The target is a type II toxin-antitoxin system RelE/ParE family toxin.

Target sequence: MVWKSKNVRIIFKDDAKISYKRLNAIVKDQKSKNTNKSFEISLLNSIEQKISILKTNPFYGDNISKKIIPEKYDVSNLWRMEITGYWRMLYAIEGTDIEIICFILDILDHDSYNKIFRYRKR

Starting nanobody, numbered sequentially along the chain: QVQLQESGGGLVQAGGSLRLSCAASGTTSRITNTGWYRQAPGKERELVAGITILDITLYADSVKSRFTISRDNAKNTVYLQMNSLKPEDTAVYYCAAETGGPDYEEYWGQGTQVTVSS

Folding the sequences together gives this model.
Amino acid sequence: MVWKSKNVRIIFKDDAKISYKRLNAIVKDQKSKNTNKSFEISLLNSIEQKISILKTNPFYGDNISKKIIPEKYDVSNLWRMEITGYWRMLYAIEGTDIEIICFILDILDHDSYNKIFRYRKR
Amino acid sequence: QVQLQESGGGLVQAGGSLRLSCAASGTTSRITNTGWYRQAPGKERELVAGITILDITLYADSVKSRFTISRDNAKNTVYLQMNSLKPEDTAVYYCAAETGGPDYEEYWGQGTQVTVSS
């Protein structure tokens, strides 16, 4: 069953926006030099695949308990998707009955993710 | 495993009201959204209304303003209040729930008949 939504928008915020732009620039440069296989290409492809999933099912990710949401994100809900290489994509959902917005808040490697969440749980 | 049990269906005259209930039991903590679907004889099953754990709702255009979906977390129950019923609303109504995460699962109830007579 796929939750049908009339409008799902994906917005990259703050740190995620910077990370996404930087990754796209790296991949563009690699492809201009005939590099067609790299971790950065795999990572970008994985992110795009997960974005495509979110457009049809915003609740696909793992719901992070409200009690352990890091304060830096300043949100009332947080979701996590695993992407290639043990990276994590963090997002929050806002919306009405006619529009859903997925705010991509952070794109983190394994170590950065564990550091952020370890400090939050204290 | 999650079990869904619908109730509240039946026979009602046009213009009347019914309230359907979908009680969830089992390991319900992973459910992220619940929806009502209906299927009339000879037709494809269609989404009627849905609600998420964030109380974001969705309605089919054919039922907007007449039907209201709501959730009672304490009872693990989702309701569909159906007002101003029409003969066209006659169908078997199914409750369905989805889980989040990479281990996506769907759960379906057995259905409850709603019949609207003129």
């Amino acid at each position: 069953m796929v939750w049908k939504s009339k409008n799902v928008r994906i917005i990259f915020k703050d740190d995620a926006k910077i990370s996404y732009k930087r990754l796209n620039a790296i991949v563009k440069d690699q492809k201009s030099k005939n590099t067609n296989k790299s971790f950065e290409i795999s990572l970008l492809n994985s992110i795009e695949q997960k974005i495509s999933i979110l457009k049809t099912n915003p609740f696909y990710g793992d719901n992070i308990s409200k009690k352990i949401i890091p304060e830096k994100y300043d949100v009332s809900n947080l979701w996590r998707m695993e992407i290639t290489g043990y990276w994590r994509m963090l997002y929050a959902i806002e919306g009405t009955d006619i529009e859903i917005i997925c705010f991509i808040l952070d794109i983190l490697d394994h170590d950065s993710y564990n550091k952020i969440f370890r400090y939050r749980k204290r | 495993q999650v079990q869904l049990q619908e109730s509240g269906g039946g026979l009602v005259q046009a213009g009347g009201s019914l309230r359907l209930s979908c009680a969830a039991s089992g390991t319900t903590s992973r459910i992220t959204n619940t929806g009502w679907y209906r299927q009339a004889p000879g037709k494809e099953r269609e989404l009627v209304a849905g609600i998420t754990i964030l109380d974001i709702t969705l309605y089919a255009d054919s039922v907007k303003s007449r039907f209201t979906i709501s959730r009672d977390n304490a009872k693990n129950t989702v309701y569909l209040q159906m007002n101003s019923l029409k003969p066209e609303d006659t169908a078997v109504y199914y409750c369905a729930a989805e889980t989040g995460g990479p281990d996506y699962e769907e759960y379906w109830g057995q259905g409850t008949q709603v019949t609207v007579s003129s």

All structures and outcomes described here are computed predictions, not experimental measurements.

## Round 1

T32F, L58F and Y104D change one residue in each CDR of the starting nanobody, which has no reliable placement on the target. Predicted affinity stands below that of the parent sequence. The variant cannot be placed reliably either, so contacts offer no explanation.

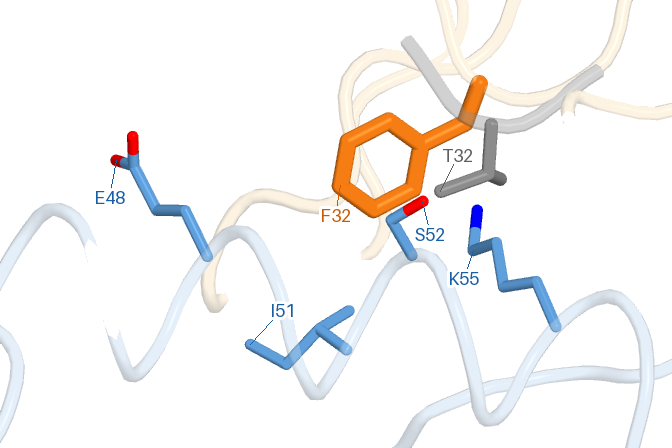
T32F near target Glu48, Ile51, Ser52 and Lys55, with the old binder laid onto the new pose (old side chain gray, new orange, target blue). Dashes in these pictures mark polar contacts in a single prediction; the discussion ignores those that don't recur across predictions.

## Round 2

T32V, L54I and L58F alter CDR1 and CDR2, again with no dependable contacts beforehand. The set is a large predicted upgrade to binding and becomes the parent sequence. A defined interface appears: Val32 rests against target Phe59 and Trp79, Ile54 against Phe59, Asn77 and Ile93, and Phe58 against Trp3 and Lys4. Nonpolar side chains probably suit this largely hydrophobic surface, though no single change can be credited.

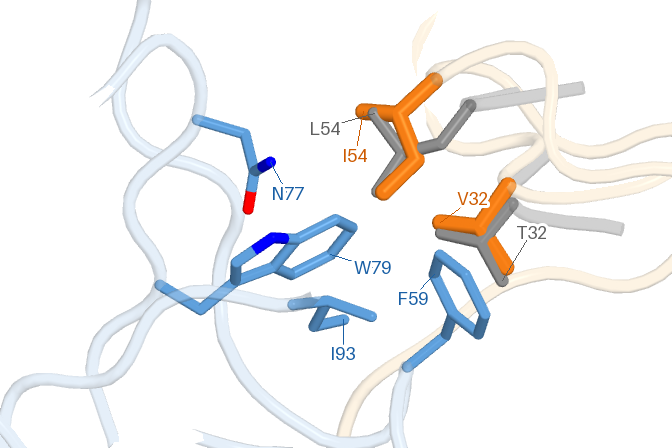
L54I and T32V with target Phe59, Asn77, Trp79 and Ile93.

## Round 3

N33A shortens a CDR1 residue lying against target Trp3. In silico, it looks like a binding upgrade, and it is kept. The pose shifts: Ala33 meets target Val2 and Trp3, and binder Val32, Leu47 and Glu98 gain contacts with the target's first three residues, while binder Tyr37 loses a hydrogen bond to Lys4. Removing a polar amide from a nonpolar patch likely helps.

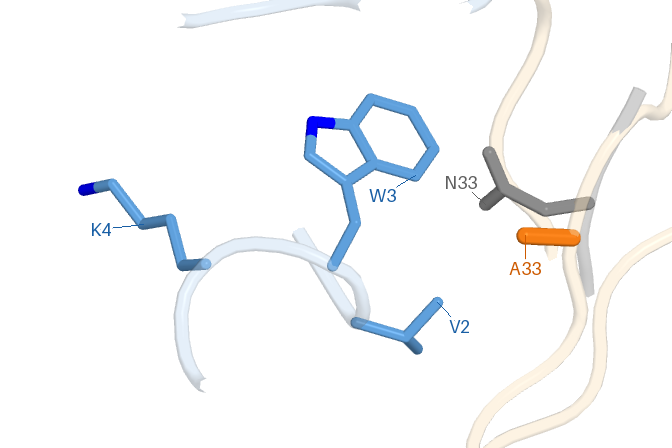
N33A with target Val2, Trp3 and Lys4.

## Round 4

T52V and G101A replace two neighbors of target Phe59: Thr52 in CDR2 touches it, and Gly101 in CDR3 shares a backbone hydrogen bond with it. Versus the parent sequence, the variant is predicted to be the weaker binder. Val52 keeps its contact, but Ala101 only grazes target Tyr60, Gly61 and Asp62, and binder Pro102 leaves Tyr60. Either the missing threonine hydroxyl or the disturbed CDR3 could be responsible.

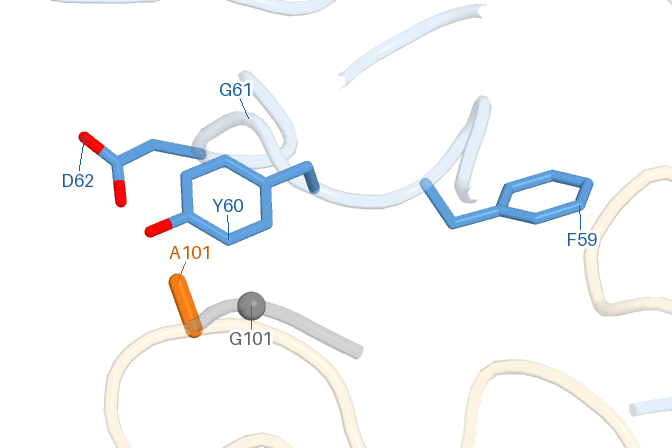
G101A with target Phe59, Tyr60, Gly61 and Asp62.

## Round 5

T52S, F58R and G101N alter the same two positions plus Phe58, which lies against target Val2, Trp3, Lys6 and Ile100. The binder bearing them is expected to stick far worse than the parent sequence, and its pose becomes uncertain. A positive arginine plausibly fits badly among nonpolar groups and a lysine, but that change is not isolated.

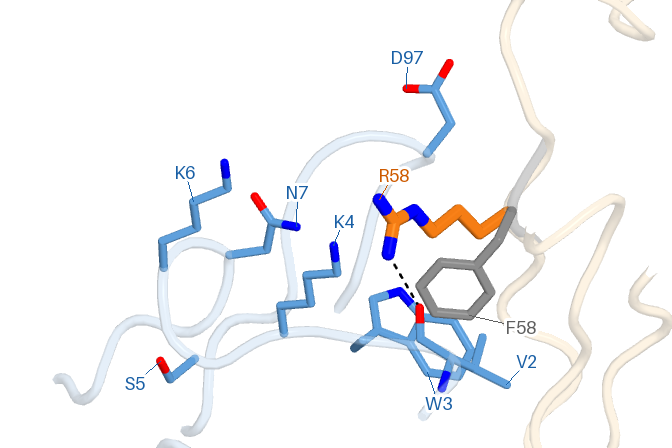
F58R with target Val2 through Asn7, and Asp97.

## Round 6

G101N and E105R change CDR3, where Gly101 bonds to the backbone of target Phe59 and Glu105 has no consistent partner. They leave the modelled hold on the target tighter, and both are carried forward. Asn101 trades that bond for marginal contact with target residues 60 to 62, and Arg105 remains unpartnered. The benefit may be indirect, since binder Tyr104 now lies against target Tyr60 and hydrogen bonds to its backbone.

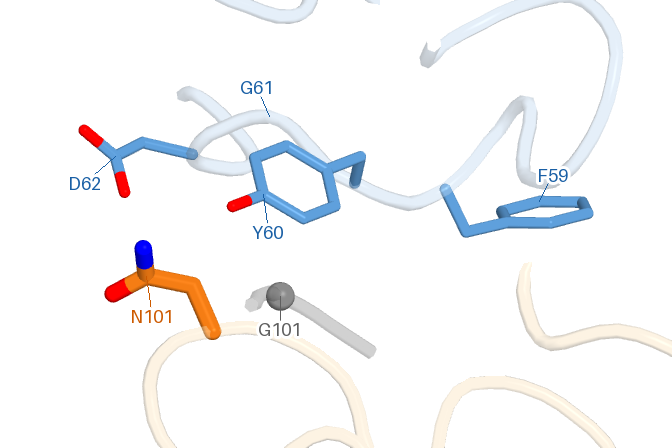
G101N with target Phe59, Tyr60, Gly61 and Asp62.

## Round 7

A33L enlarges the residue on target Trp3, and E106M replaces a CDR3 residue that just brushes Met1. Computed affinity stands far below that of the parent sequence. Leu33 reaches target Trp3 and Lys4, Met106 has no lasting contact, and binder Ile56 and Thr57 gain contacts with Lys6. These contacts do not explain the drop.

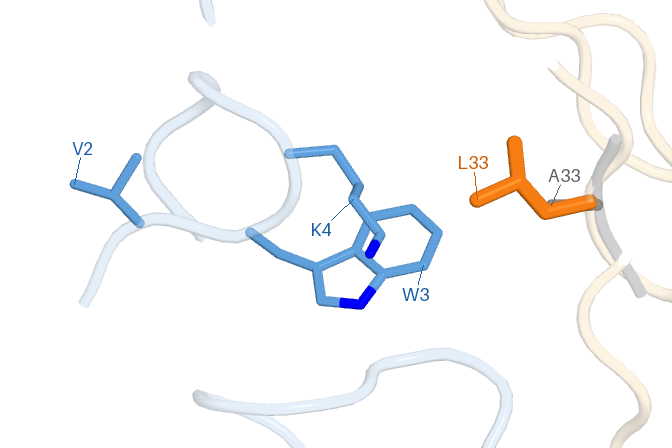
A33L with target Val2, Trp3 and Lys4.

## Round 8

T57V changes a CDR2 residue at the fringe of target Lys6, and Y104I replaces the tyrosine that touches and hydrogen bonds to Tyr60. The pair amounts to a predicted downgrade. Val57 makes a backbone hydrogen bond to Lys6, while Ile104 touches Tyr60 without bonding to it. That lost bond is a plausible cause.

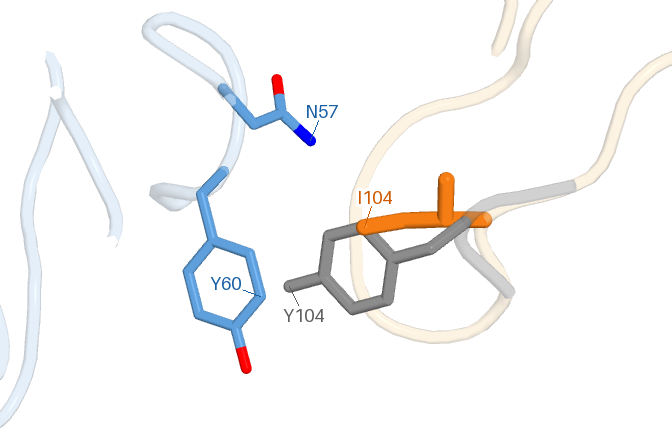
Y104I with target Asn57 and Tyr60.

## Round 9

N101H and Y104S replace Asn101, loosely near target residues 60 to 62, and Tyr104, the partner of target Tyr60. Checked in silico, they look like a downgrade. His101 takes over packing and hydrogen bonding with Tyr60, while Ser104 only skims target Asn57. Histidine apparently cannot make up for the missing tyrosine.

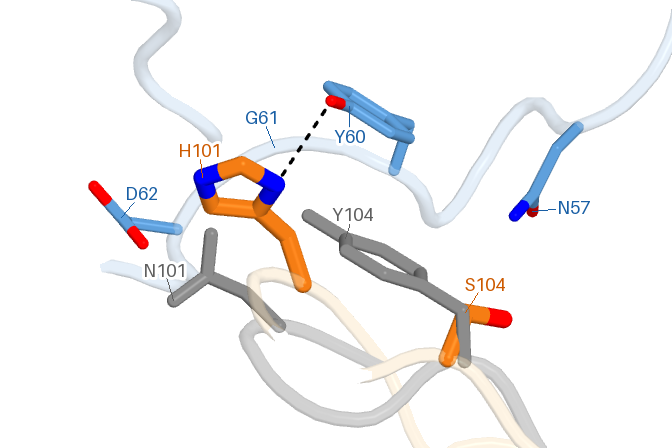
N101H and Y104S with target Asn57, Tyr60, Gly61 and Asp62.

## Round 10

G50I, I53S and E98I are made together. In the parent sequence, Gly50 grazes target Val2, Ile53 rests on Trp79, and Glu98 lies against Met1 and Trp3. The variant is predicted to be much the weaker binder and has no reliable pose. Losing nonpolar cover on Trp79 may contribute, but the three effects cannot be separated.

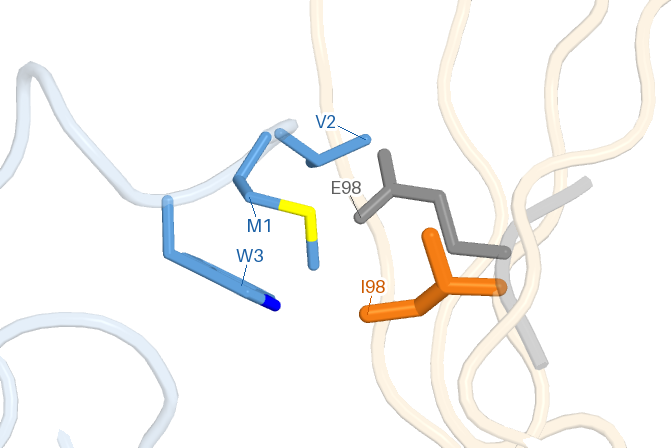
E98I with target Met1, Val2 and Trp3.

## Round 11

T52Y puts an aromatic ring in place of the threonine touching target Phe59. The binder bearing it is expected to stick worse than the parent sequence. Tyr52 spans target Val2, Trp3, Phe59 and Ile100, but binder Phe58 loses Trp3 and Ile100. The ring seems to displace a neighbor from surface it already covered.

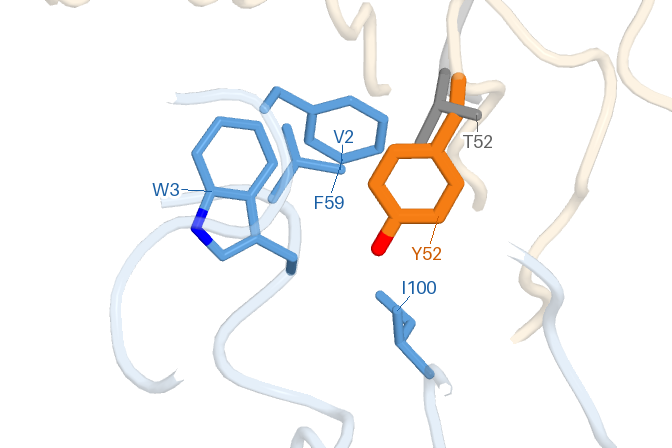
T52Y with target Val2, Trp3, Phe59 and Ile100.

## Round 12

A33F and G50Y enlarge Ala33, on target Trp3, and Gly50, at the edge of Val2. They leave the predicted hold tighter, and both are kept. The pose shifts so that both rings lie against target Trp3 and Lys4, and Tyr50 hydrogen bonds to the Lys4 backbone. Binder Leu47 and Phe58 give up Val2, while Thr52 gains Trp3. Flat rings likely suit the tryptophan and the lysine's aliphatic stem.

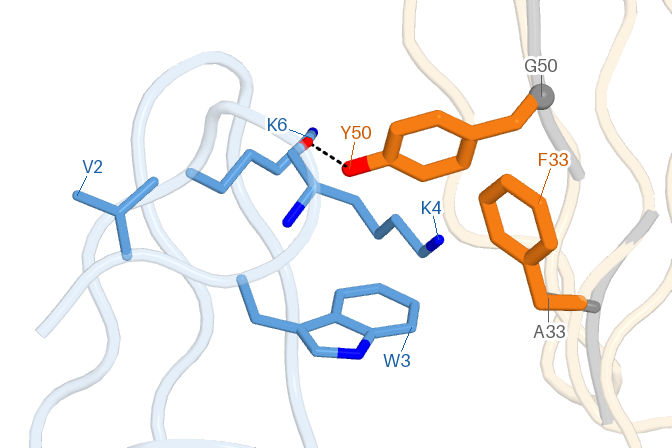
A33F and G50Y with target Val2, Trp3, Lys4 and Lys6.

## Round 13

I54F, I56M and F58G all lie in CDR2. Ile54 touches target Phe59, Asn77 and Ile93, Ile56 touches Lys6 and Gly95, and Phe58 touches Ser5 and Lys6. Predicted affinity stands far below that of the parent sequence. Phe54 adds target Trp79 and Met56 moves toward Trp3 and Ile100, but Gly58 holds nothing and binder Tyr50 loses Lys4. Removing the ring at 58 may unsettle the grip on the target's N-terminal segment.

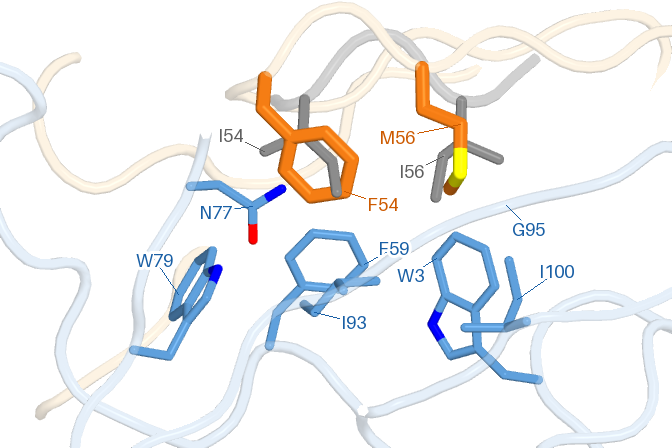
I56M and I54F with target Trp3, Phe59, Asn77, Trp79, Ile93, Gly95 and Ile100.

## Round 14

I54L restores the original leucine beside target Phe59, Asn77 and Ile93, and E98Q neutralizes a CDR3 glutamate that now forms a salt bridge with Lys4. The pair is a large computed downgrade. Leu54 keeps the same partners, whereas Gln98 hydrogen bonds to target Trp3, and binder Phe33 and Tyr50 both lose Lys4. The salt bridge probably holds that lysine against the rings, though the shape of residue 54 may also matter.

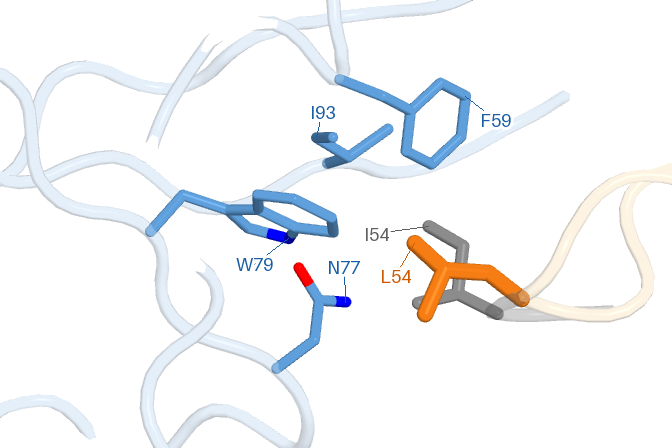
I54L with target Phe59, Asn77, Trp79 and Ile93.

## Round 15

F33E and Y50D put acids in place of the rings on target Trp3 and Lys4, while T52Y enlarges the residue on Trp3 and Phe59. In silico, this looks like a large downgrade. Glu33 touches Lys4, Asp50 forms a salt bridge with Lys6, and Tyr52 spreads widely, but binder Ile56 and Thr57 lose Lys6. The new charge pair seems a poor exchange for aromatic packing.

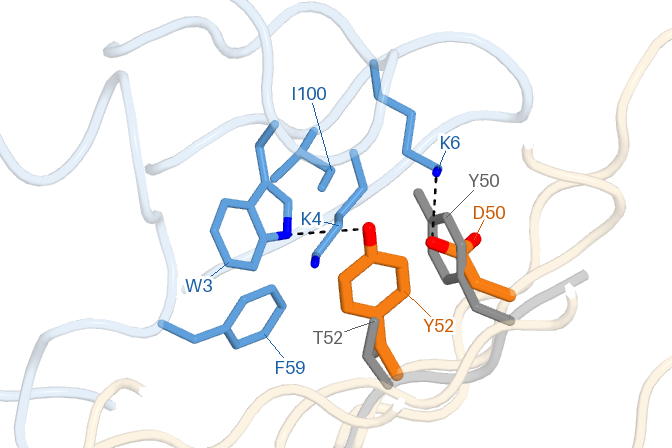
T52Y and Y50D with target Trp3, Lys4, Lys6, Phe59 and Ile100.

## Round 16

F33P replaces the ring on target Trp3 and Lys4, and G100V changes a CDR3 glycine that skims Phe59. Versus the parent sequence, the variant is predicted to be a far weaker binder, with no trustworthy pose. Both changes restrict the backbone and may distort their loops.

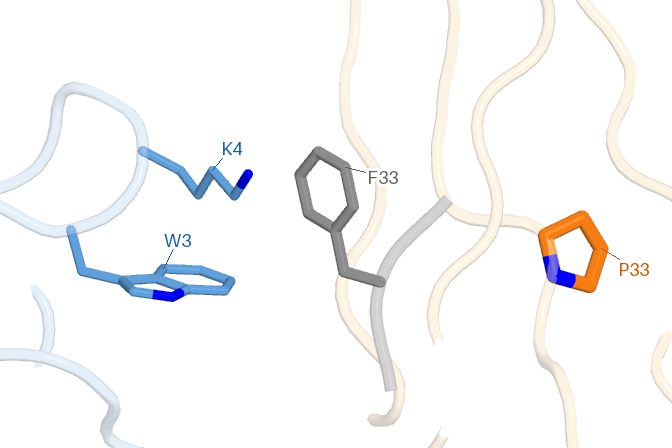
F33P with target Trp3 and Lys4, the variant laid onto the earlier design's pose.

## Round 17

F33D and Y50L replace the two rings on target Trp3 and Lys4, and I54M changes the residue on Phe59, Asn77 and Ile93. This binder is expected to stick far worse than the parent sequence. Asp33 forms a salt bridge with Lys4, but Leu50 lacks the hydrogen bond to its backbone, and Met54 retains only Asn77. Weaker packing at both patches probably outweighs the added salt bridge.

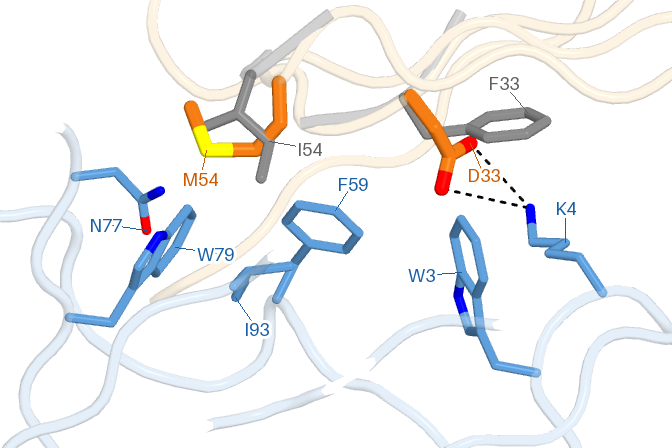
I54M and F33D with target Trp3, Lys4, Phe59, Asn77, Trp79 and Ile93.

## What the predictions favor

The best design comes from round 12 and differs from the start by T32V, N33F, G50Y, L54I, L58F, G101N and E105R. It is predicted to bind far better, with a confidently modelled interface.

Final sequence: QVQLQESGGGLVQAGGSLRLSCAASGTTSRIVFTGWYRQAPGKERELVAYITIIDITFYADSVKSRFTISRDNAKNTVYLQMNSLKPEDTAVYYCAAETGNPDYREYWGQGTQVTVSS

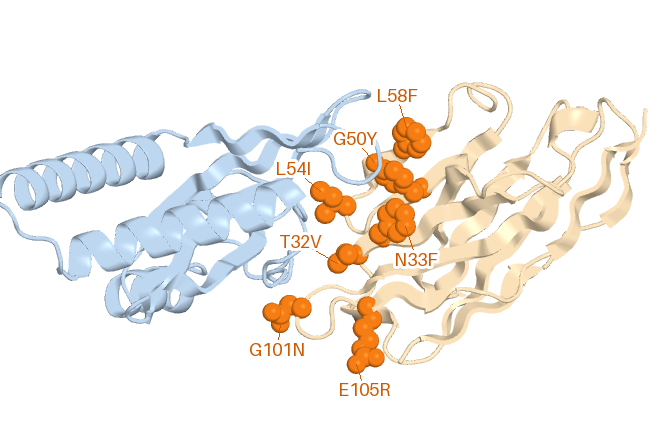
The final complex, with the target pale blue, the binder pale orange and side chains that differ from the start as orange spheres.

At target residues Trp3 to Lys6, the predictions favor aromatic binder residues at 33, 50 and 58. Binder Glu98 pairs with Lys4, while Ile56 and the backbone of Thr57 hold Lys6. At the patch formed by target Phe59, Asn77, Trp79 and Ile93, they favor branched aliphatic side chains: Val32, Ile53 and Ile54, with compact Thr52 alongside. In CDR3, they favor hydrogen bonds from Tyr104 to the target's Tyr60 backbone and from Asn101 to Asp62.

The predictions disfavor a bulky tyrosine at binder position 52. With less certainty, because these changes come in combination, they also disfavor acids or proline at 33, loss of the rings at 50, 58 or 104, and loss of the charge at 98. Extra contacts appear to be of little use when they displace those already holding the target.